# Reading a nanobody interface with an autophagy-related protein

The starting design is a nanobody with this sequence: QVQLQESGGGLVQAGGSLRLSCAASGRLSSDNVRGWYRQAPGKEREFVATISTSGDTKYADSVKGRFTISRDNAKNTVYLQMNSLKPEDTAVYYCAAKDDWLIVGDETDPRFWDYWGQGTQVTVSS

It sits against its target, an autophagy-related protein: MAKSSFKLEHPLERRQAESGRIREKYPDRVPVIVEKAERSDIPDIDKKKYLVPSDLTVVQFVYVVRKRIKLSAEKAIFVFVKNTLPPTAALMSAIYEENKDEDGFLYMTYSGENTFGSP

The two are predicted to dock like this:
Amino acid sequence: MAKSSFKLEHPLERRQAESGRIREKYPDRVPVIVEKAERSDIPDIDKKKYLVPSDLTVVQFVYVVRKRIKLSAEKAIFVFVKNTLPPTAALMSAIYEENKDEDGFLYMTYSGENTFGSP
Amino acid sequence: QVQLQESGGGLVQAGGSLRLSCAASGRLSSDNVRGWYRQAPGKEREFVATISTSGDTKYADSVKGRFTISRDNAKNTVYLQMNSLKPEDTAVYYCAAKDDWLIVGDETDPRFWDYWGQGTQVTVSS
């Protein structure tokens, strides 16, 4: 029942210390953890930890994630925050402030399927 | 506290080769990025190459095909093999290290690097 490999690999106190340091050092950016949904066939991402400009939109960040996966242009990708597709025009800073974890990171999950839209 | 120490610099004729080494001591995170930058007199420090713990590399256009970055994780050491050297490669070469964060939109900006070495001089004569 592992929800996040980053959370499993790092104790809460260490995660809080890291996010605090990063926020202090780079106040115009937000720290984001990107992980693959456990049951998706989409390729693994080669990078989990992202520093994202506060004024980047969700759609712009999804494009960044898409490029890191090297997904072909015809294949779909869905990026979730707390099991919900975030608004594509929202700023990443707004998503961060509304959804950051107790450890100070924003967690996003990507999938090739819109699993949460299909009960 | 991390300390980085470059070695292998020197004088070489154009067309020649050098191999730089950068050993790290202290506590780097297990998932780190290592890099090389260079600075010619009167110029800004410029990006040369990076390598992740997994071996993914990136190069400045001016050195692609001539320079190769590599790393030995067991020795905590990164290398820069420099072939087909030109006088315009003359600079102080610095190694750098940071946590493996992807900096969206500015991956090579030197402001985002946590640790720097003291530099090693490379001089390429004609």

All structures and outcomes here are computed, and none has been checked by experiment. Numbering is sequential along each chain and follows no antibody scheme.

The binder's CDR3 loop lies along a target strand, with L102 and V104 making backbone hydrogen bonds to the stretch around target K49 and L51. Binder W101 settles between that strand and a helix, and F112 rests on target Y26 and R29. Binder D100 and D114 form salt bridges with target K47 and K25, respectively. Each variant is compared with the baseline, the best design up to that point.

## The rim of the interface

F112Y adds a hydroxyl to the binder ring resting on target Y26 and R29. Predicted binding is about the same, and the baseline keeps F112. The tyrosine holds both contacts and hydrogen-bonds to R29, a bond that may do little more than replace one with water.

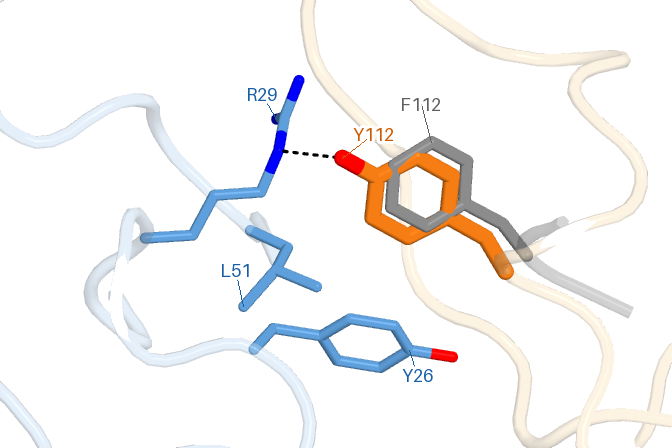
F112Y beside target Y26, R29 and L51, with the old side chain gray, the new one orange and target residues blue. The close-ups each come from a single predicted structure, whose polar contacts are dashed; the text follows the consensus of the predictions, so the two can differ.

V33Q replaces a CDR1 valine that only grazes target K47. The modelled interface deteriorates sharply, and the binder can no longer be placed reliably. So slight a contact does not explain this, though the valine may help support the binder's own loops.

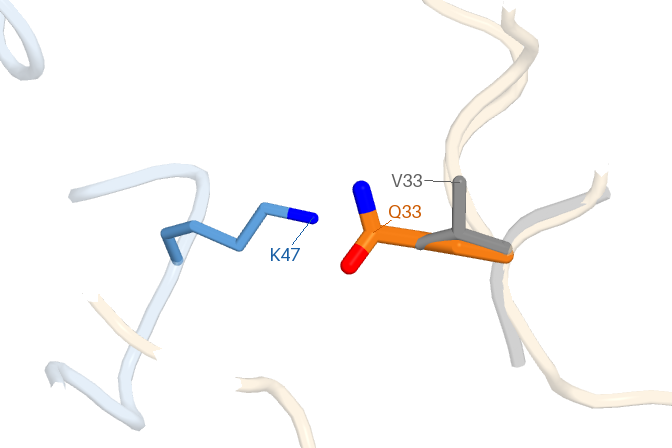
V33Q near target K47, laid onto the baseline pose.

D99K+R111W changes an aspartate close to the like-charged target E18 and an arginine that brushes target Y26. The pair is strongly disfavored by the calculation. No dependable pose emerges, and the loss cannot be assigned to either swap alone.

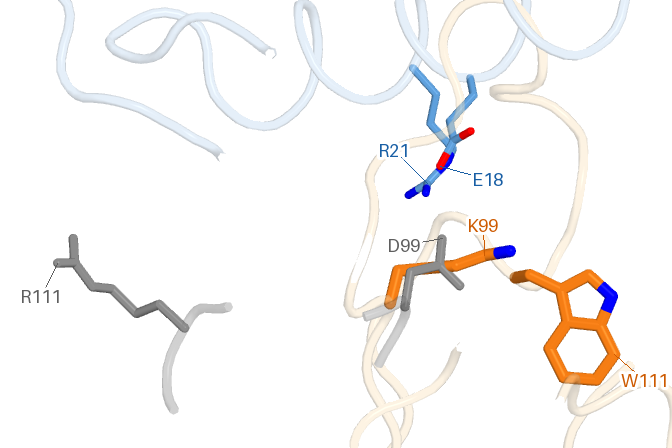
D99K+R111W laid onto the baseline pose, with target E18 and R21.

D99L trades the same aspartate near target E18 for a hydrophobic side chain. Predicted binding is weaker, and the binder's placement is uncertain. The aspartate seems to contribute something that outweighs any repulsion from E18.

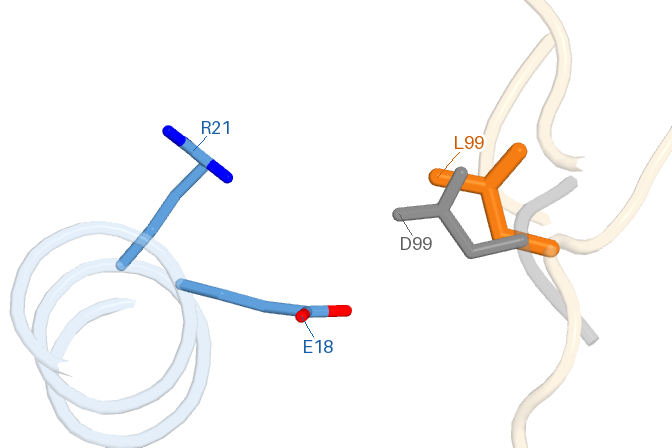
D99L with target E18 and R21.

S52D+S54G alters two CDR2 serines, neither in steady contact with the target. The modelled interface improves, and both swaps enter the baseline. D52 forms a salt bridge with target K47, while G54 makes no lasting contact. Elsewhere, binder D114 pairs with target R21, and binder R111 comes close to target R29. A second acid beside K47 is a plausible source of the gain, but neither swap is tested separately.

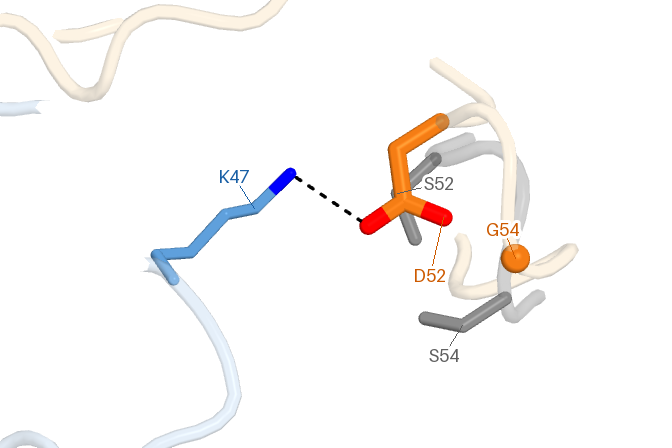
S52D+S54G with target K47.

F112I puts a branched aliphatic side chain in place of the ring against target Y26 and R29. This swap is expected to hurt. I112 only skims Y26, and the bridge from binder D114 to target R21 disappears, although binder I103 now reaches Y26 and R29. Since tyrosine is tolerated, a flat ring probably suits these flat aromatic and guanidinium groups best.

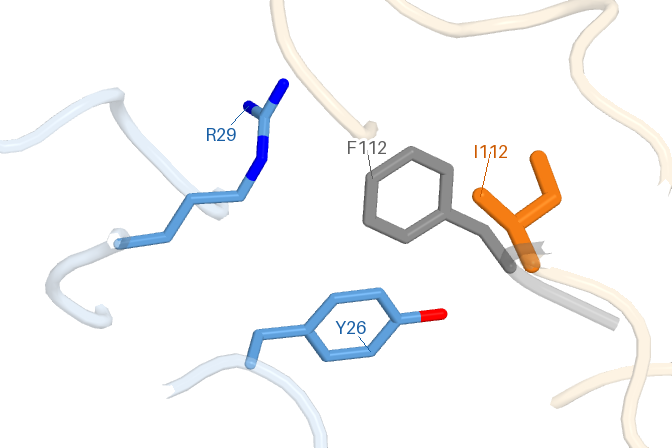
F112I beside target Y26 and R29.

R111S shortens and neutralizes the binder arginine lying near the positive target R29. Predicted binding is much weaker, with no trustworthy pose. The arginine presumably has a role that the nearby like charge does not reveal.

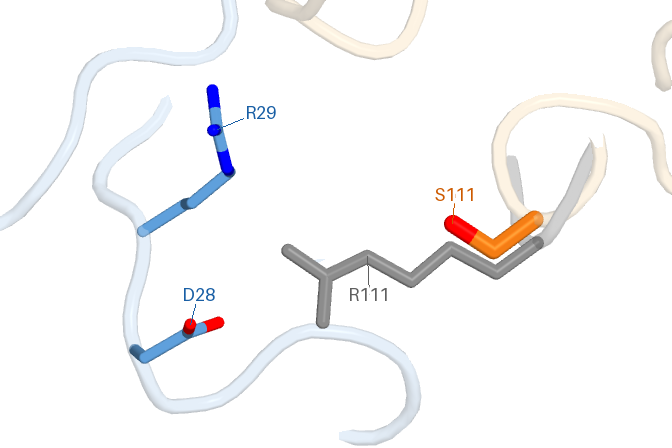
R111S laid onto the baseline pose, with target D28 and R29.

## The paired strand and its neighboring pockets

V104M lengthens a side chain nestled among target Y50, V52, P53 and V64. The variant is far inferior by the score. Methionine keeps the backbone bonds and reaches target L56 and F61, but it leaves Y50, and binder F112 comes off target R29. The longer chain may fit only by shifting the rest of the loop.

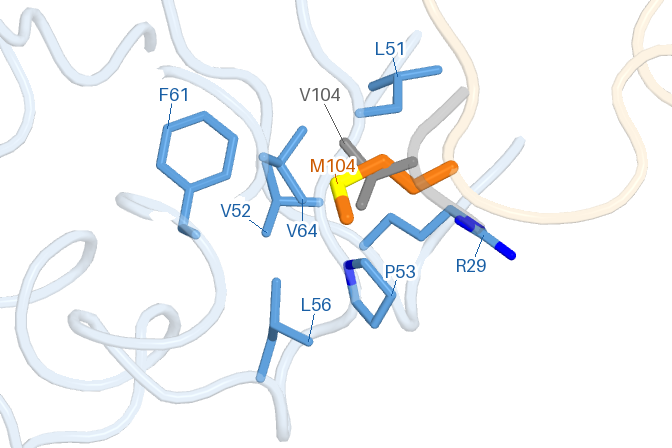
V104M among target R29, L51, V52, P53, L56, F61 and V64.

L102I moves the branch point of a side chain lying against target K47, Y50 and R68. Predicted binding is stronger, so I102 is carried forward. It has the same packing partners and backbone bonds, while binder W101 loses its hydrogen bond to target E18. The contacts do not explain the gain, but β-branched residues favor extended backbones, which could steady the strand pairing.

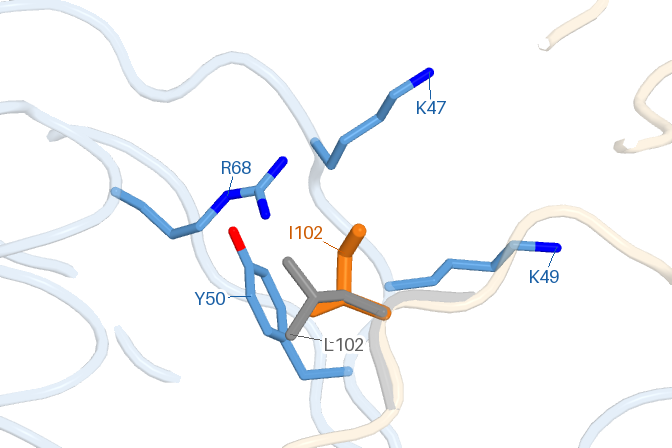
L102I with target K47, K49, Y50 and R68.

W101Y places a smaller aromatic in the pocket where tryptophan touches target E18, I22, P31, K49, Y50, L51 and F105. The modelled interface deteriorates. Tyrosine hydrogen-bonds to E18 but no longer reaches P31, and binder F112 loses touch with target L51. Filling this pocket appears to matter more than adding a polar bond.

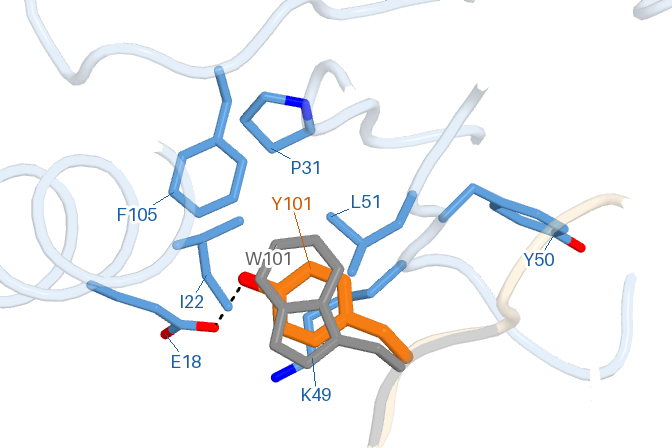
W101Y among target E18, I22, P31, K49, Y50, L51 and F105.

V104I adds one carbon to the valine that meets target Y50, V52, P53 and V64. The calculation disfavors it. Isoleucine retains those contacts and extends to target L56 and F61, as methionine does. Touching more residues may here reflect crowding.

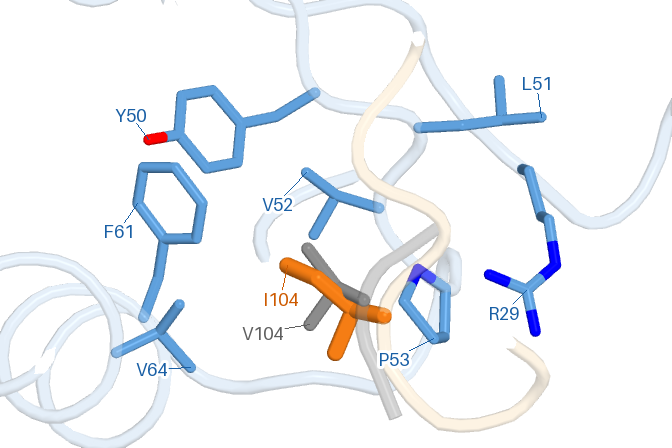
V104I with target R29, Y50, L51, V52, P53, F61 and V64.

W101Y+E107P combines the swap of the pocket-filling tryptophan with proline in place of a glutamate that lightly touches target R68. Predicted binding is far weaker, and the binder finds no well-defined position. Tyrosine alone costs less on this baseline, which suggests that proline adds harm, perhaps by constraining the loop's backbone.

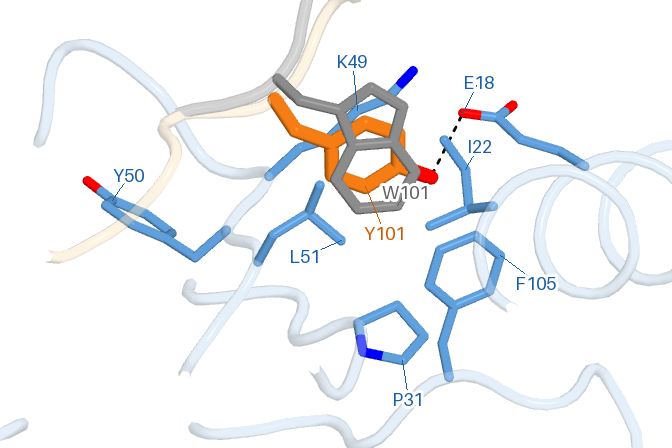
The W101Y swap with target E18, I22, P31, K49, Y50, L51 and F105.

I103W introduces a bulky ring where isoleucine leans on target L51. It is expected to hurt badly. There is no reliable pose to inspect, but tryptophan may be too large for this spot in the middle of the paired strand.

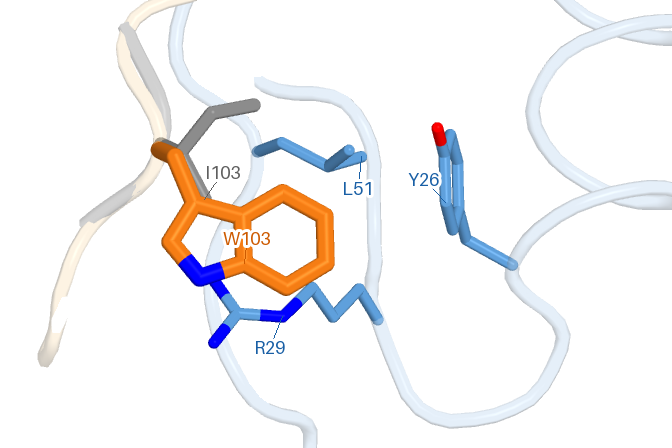
I103W beside target Y26, R29 and L51.

D99N keeps the shape but removes the charge of an aspartate that, in this baseline, lies near target E18 and forms a salt bridge with target R21. The modelled interface deteriorates greatly. N99 has no steady partner, binder D52 and D100 both lose their bridges to target K47, and D100 turns to target K49. Together with the lysine and leucine variants, this suggests that an acid at 99 helps organize the surrounding charge pairs.

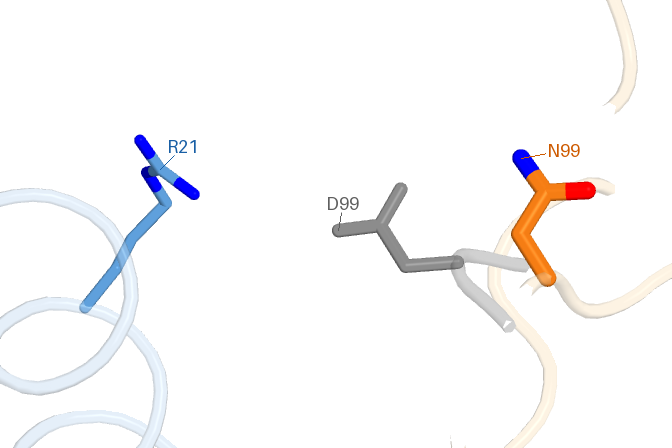
D99N with target R21.

V104L puts a longer side chain, branched farther out, at the valine's site among target Y50, V52, P53 and V64. By the score, the result is markedly inferior. Leucine gains target F61 and loses Y50, while binder F112 parts from target L51. All three larger residues fare worse than valine, and isoleucine costs least, so the site seems to prefer a small, β-branched side chain.

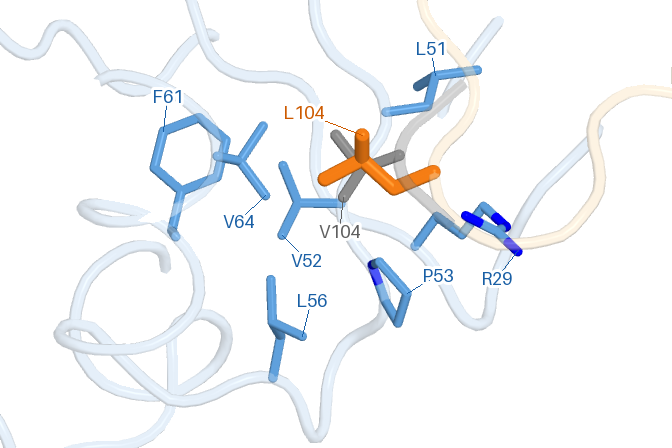
V104L among target R29, L51, V52, P53, L56, F61 and V64.

## CDR3 on either side of the strand

G105N gives a side chain to a glycine with no persistent target contact. The swap is favored by the calculation and joins the baseline. N105 only brushes target R29, P53 and L56, which hardly accounts for the result. Replacing a flexible glycine may make the loop's shape better defined.

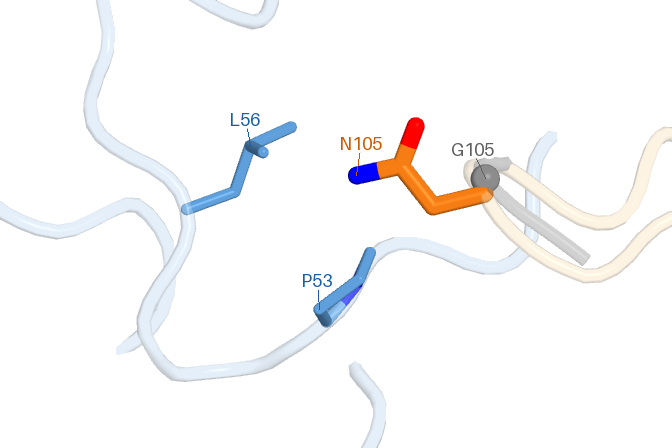
G105N near target P53 and L56.

D109S removes a negative charge from another loop position that has no steady hold on the target. Predicted binding is stronger, and S109 is kept. The serine makes no lasting contact either, but binder N105 gains a hydrogen bond to target R29 involving the backbone, while binder D106 loses its salt bridge to R29. The benefit is probably indirect, arising from how the loop settles.

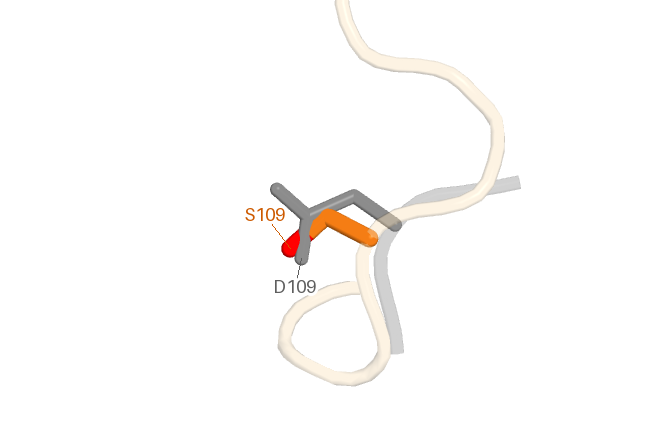
D109S, with no target residue close enough to draw.

W101Y is now applied to the baseline carrying N105 and S109, where tryptophan still spans the pocket lined by target I22, P31, L51 and F105. The modelled interface deteriorates severely. Tyrosine again bonds to target E18 and misses P31, and binder F112 again leaves target L51. New contacts from binder V104 to target F61 and from F112 to target Y26 apparently cannot make up for the smaller ring.

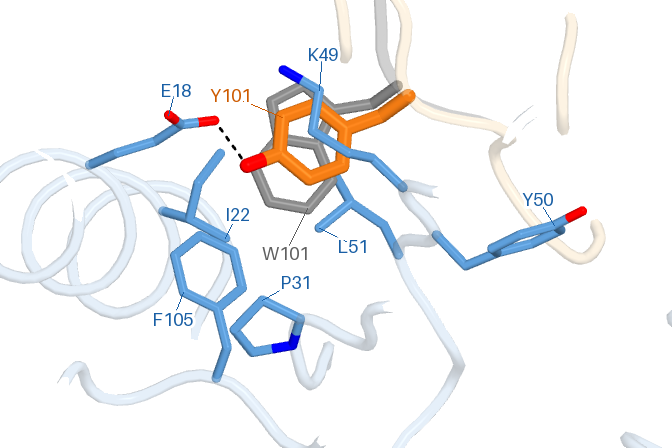
W101Y surrounded by target E18, I22, P31, K49, Y50, L51 and F105.

## The interface as a whole

The best design carries S52D+S54G+L102I+G105N+D109S, and its sequence is: QVQLQESGGGLVQAGGSLRLSCAASGRLSSDNVRGWYRQAPGKEREFVATIDTGGDTKYADSVKGRFTISRDNAKNTVYLQMNSLKPEDTAVYYCAAKDDWIIVNDETSPRFWDYWGQGTQVTVSS

Its predicted binding is much stronger than that of the starting design, and its interface is modelled with confidence.

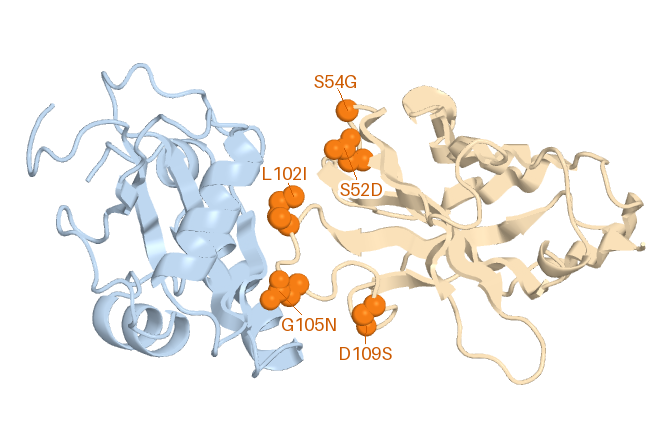
The whole final complex, with the target pale blue, the binder pale orange and the side chains that differ from the start as orange spheres.

Against this target, the predictions favor a CDR3 whose residues 101 to 104 run along the strand containing target K49 and L51. Position 101 calls for tryptophan, which reaches target P31 where tyrosine does not. Isoleucine suits 102 and 103, and a compact valine suits 104, beside target V52, P53 and V64. An aromatic ring at 112 covers target Y26 and R29.

Around that core, the favored design sets the acids D52 and D100 against target K47, and D114 against target K25. It keeps V33 and includes G54, N105 and S109, whose effects may be largely on loop shape. It also retains D99 and R111 despite their like-charged neighbors. In the final model, R111 forms a salt bridge with target D28 and a backbone hydrogen bond with target Y26, which may explain its value.

The calculations argue against a smaller ring at 101, extra bulk at 103 or 104, loss of the ring at 112, glutamine at 33, removal of the charge at 99 or 111, and probably proline at 107. An added contact is not expected to help if it comes at the expense of the central strand's fit.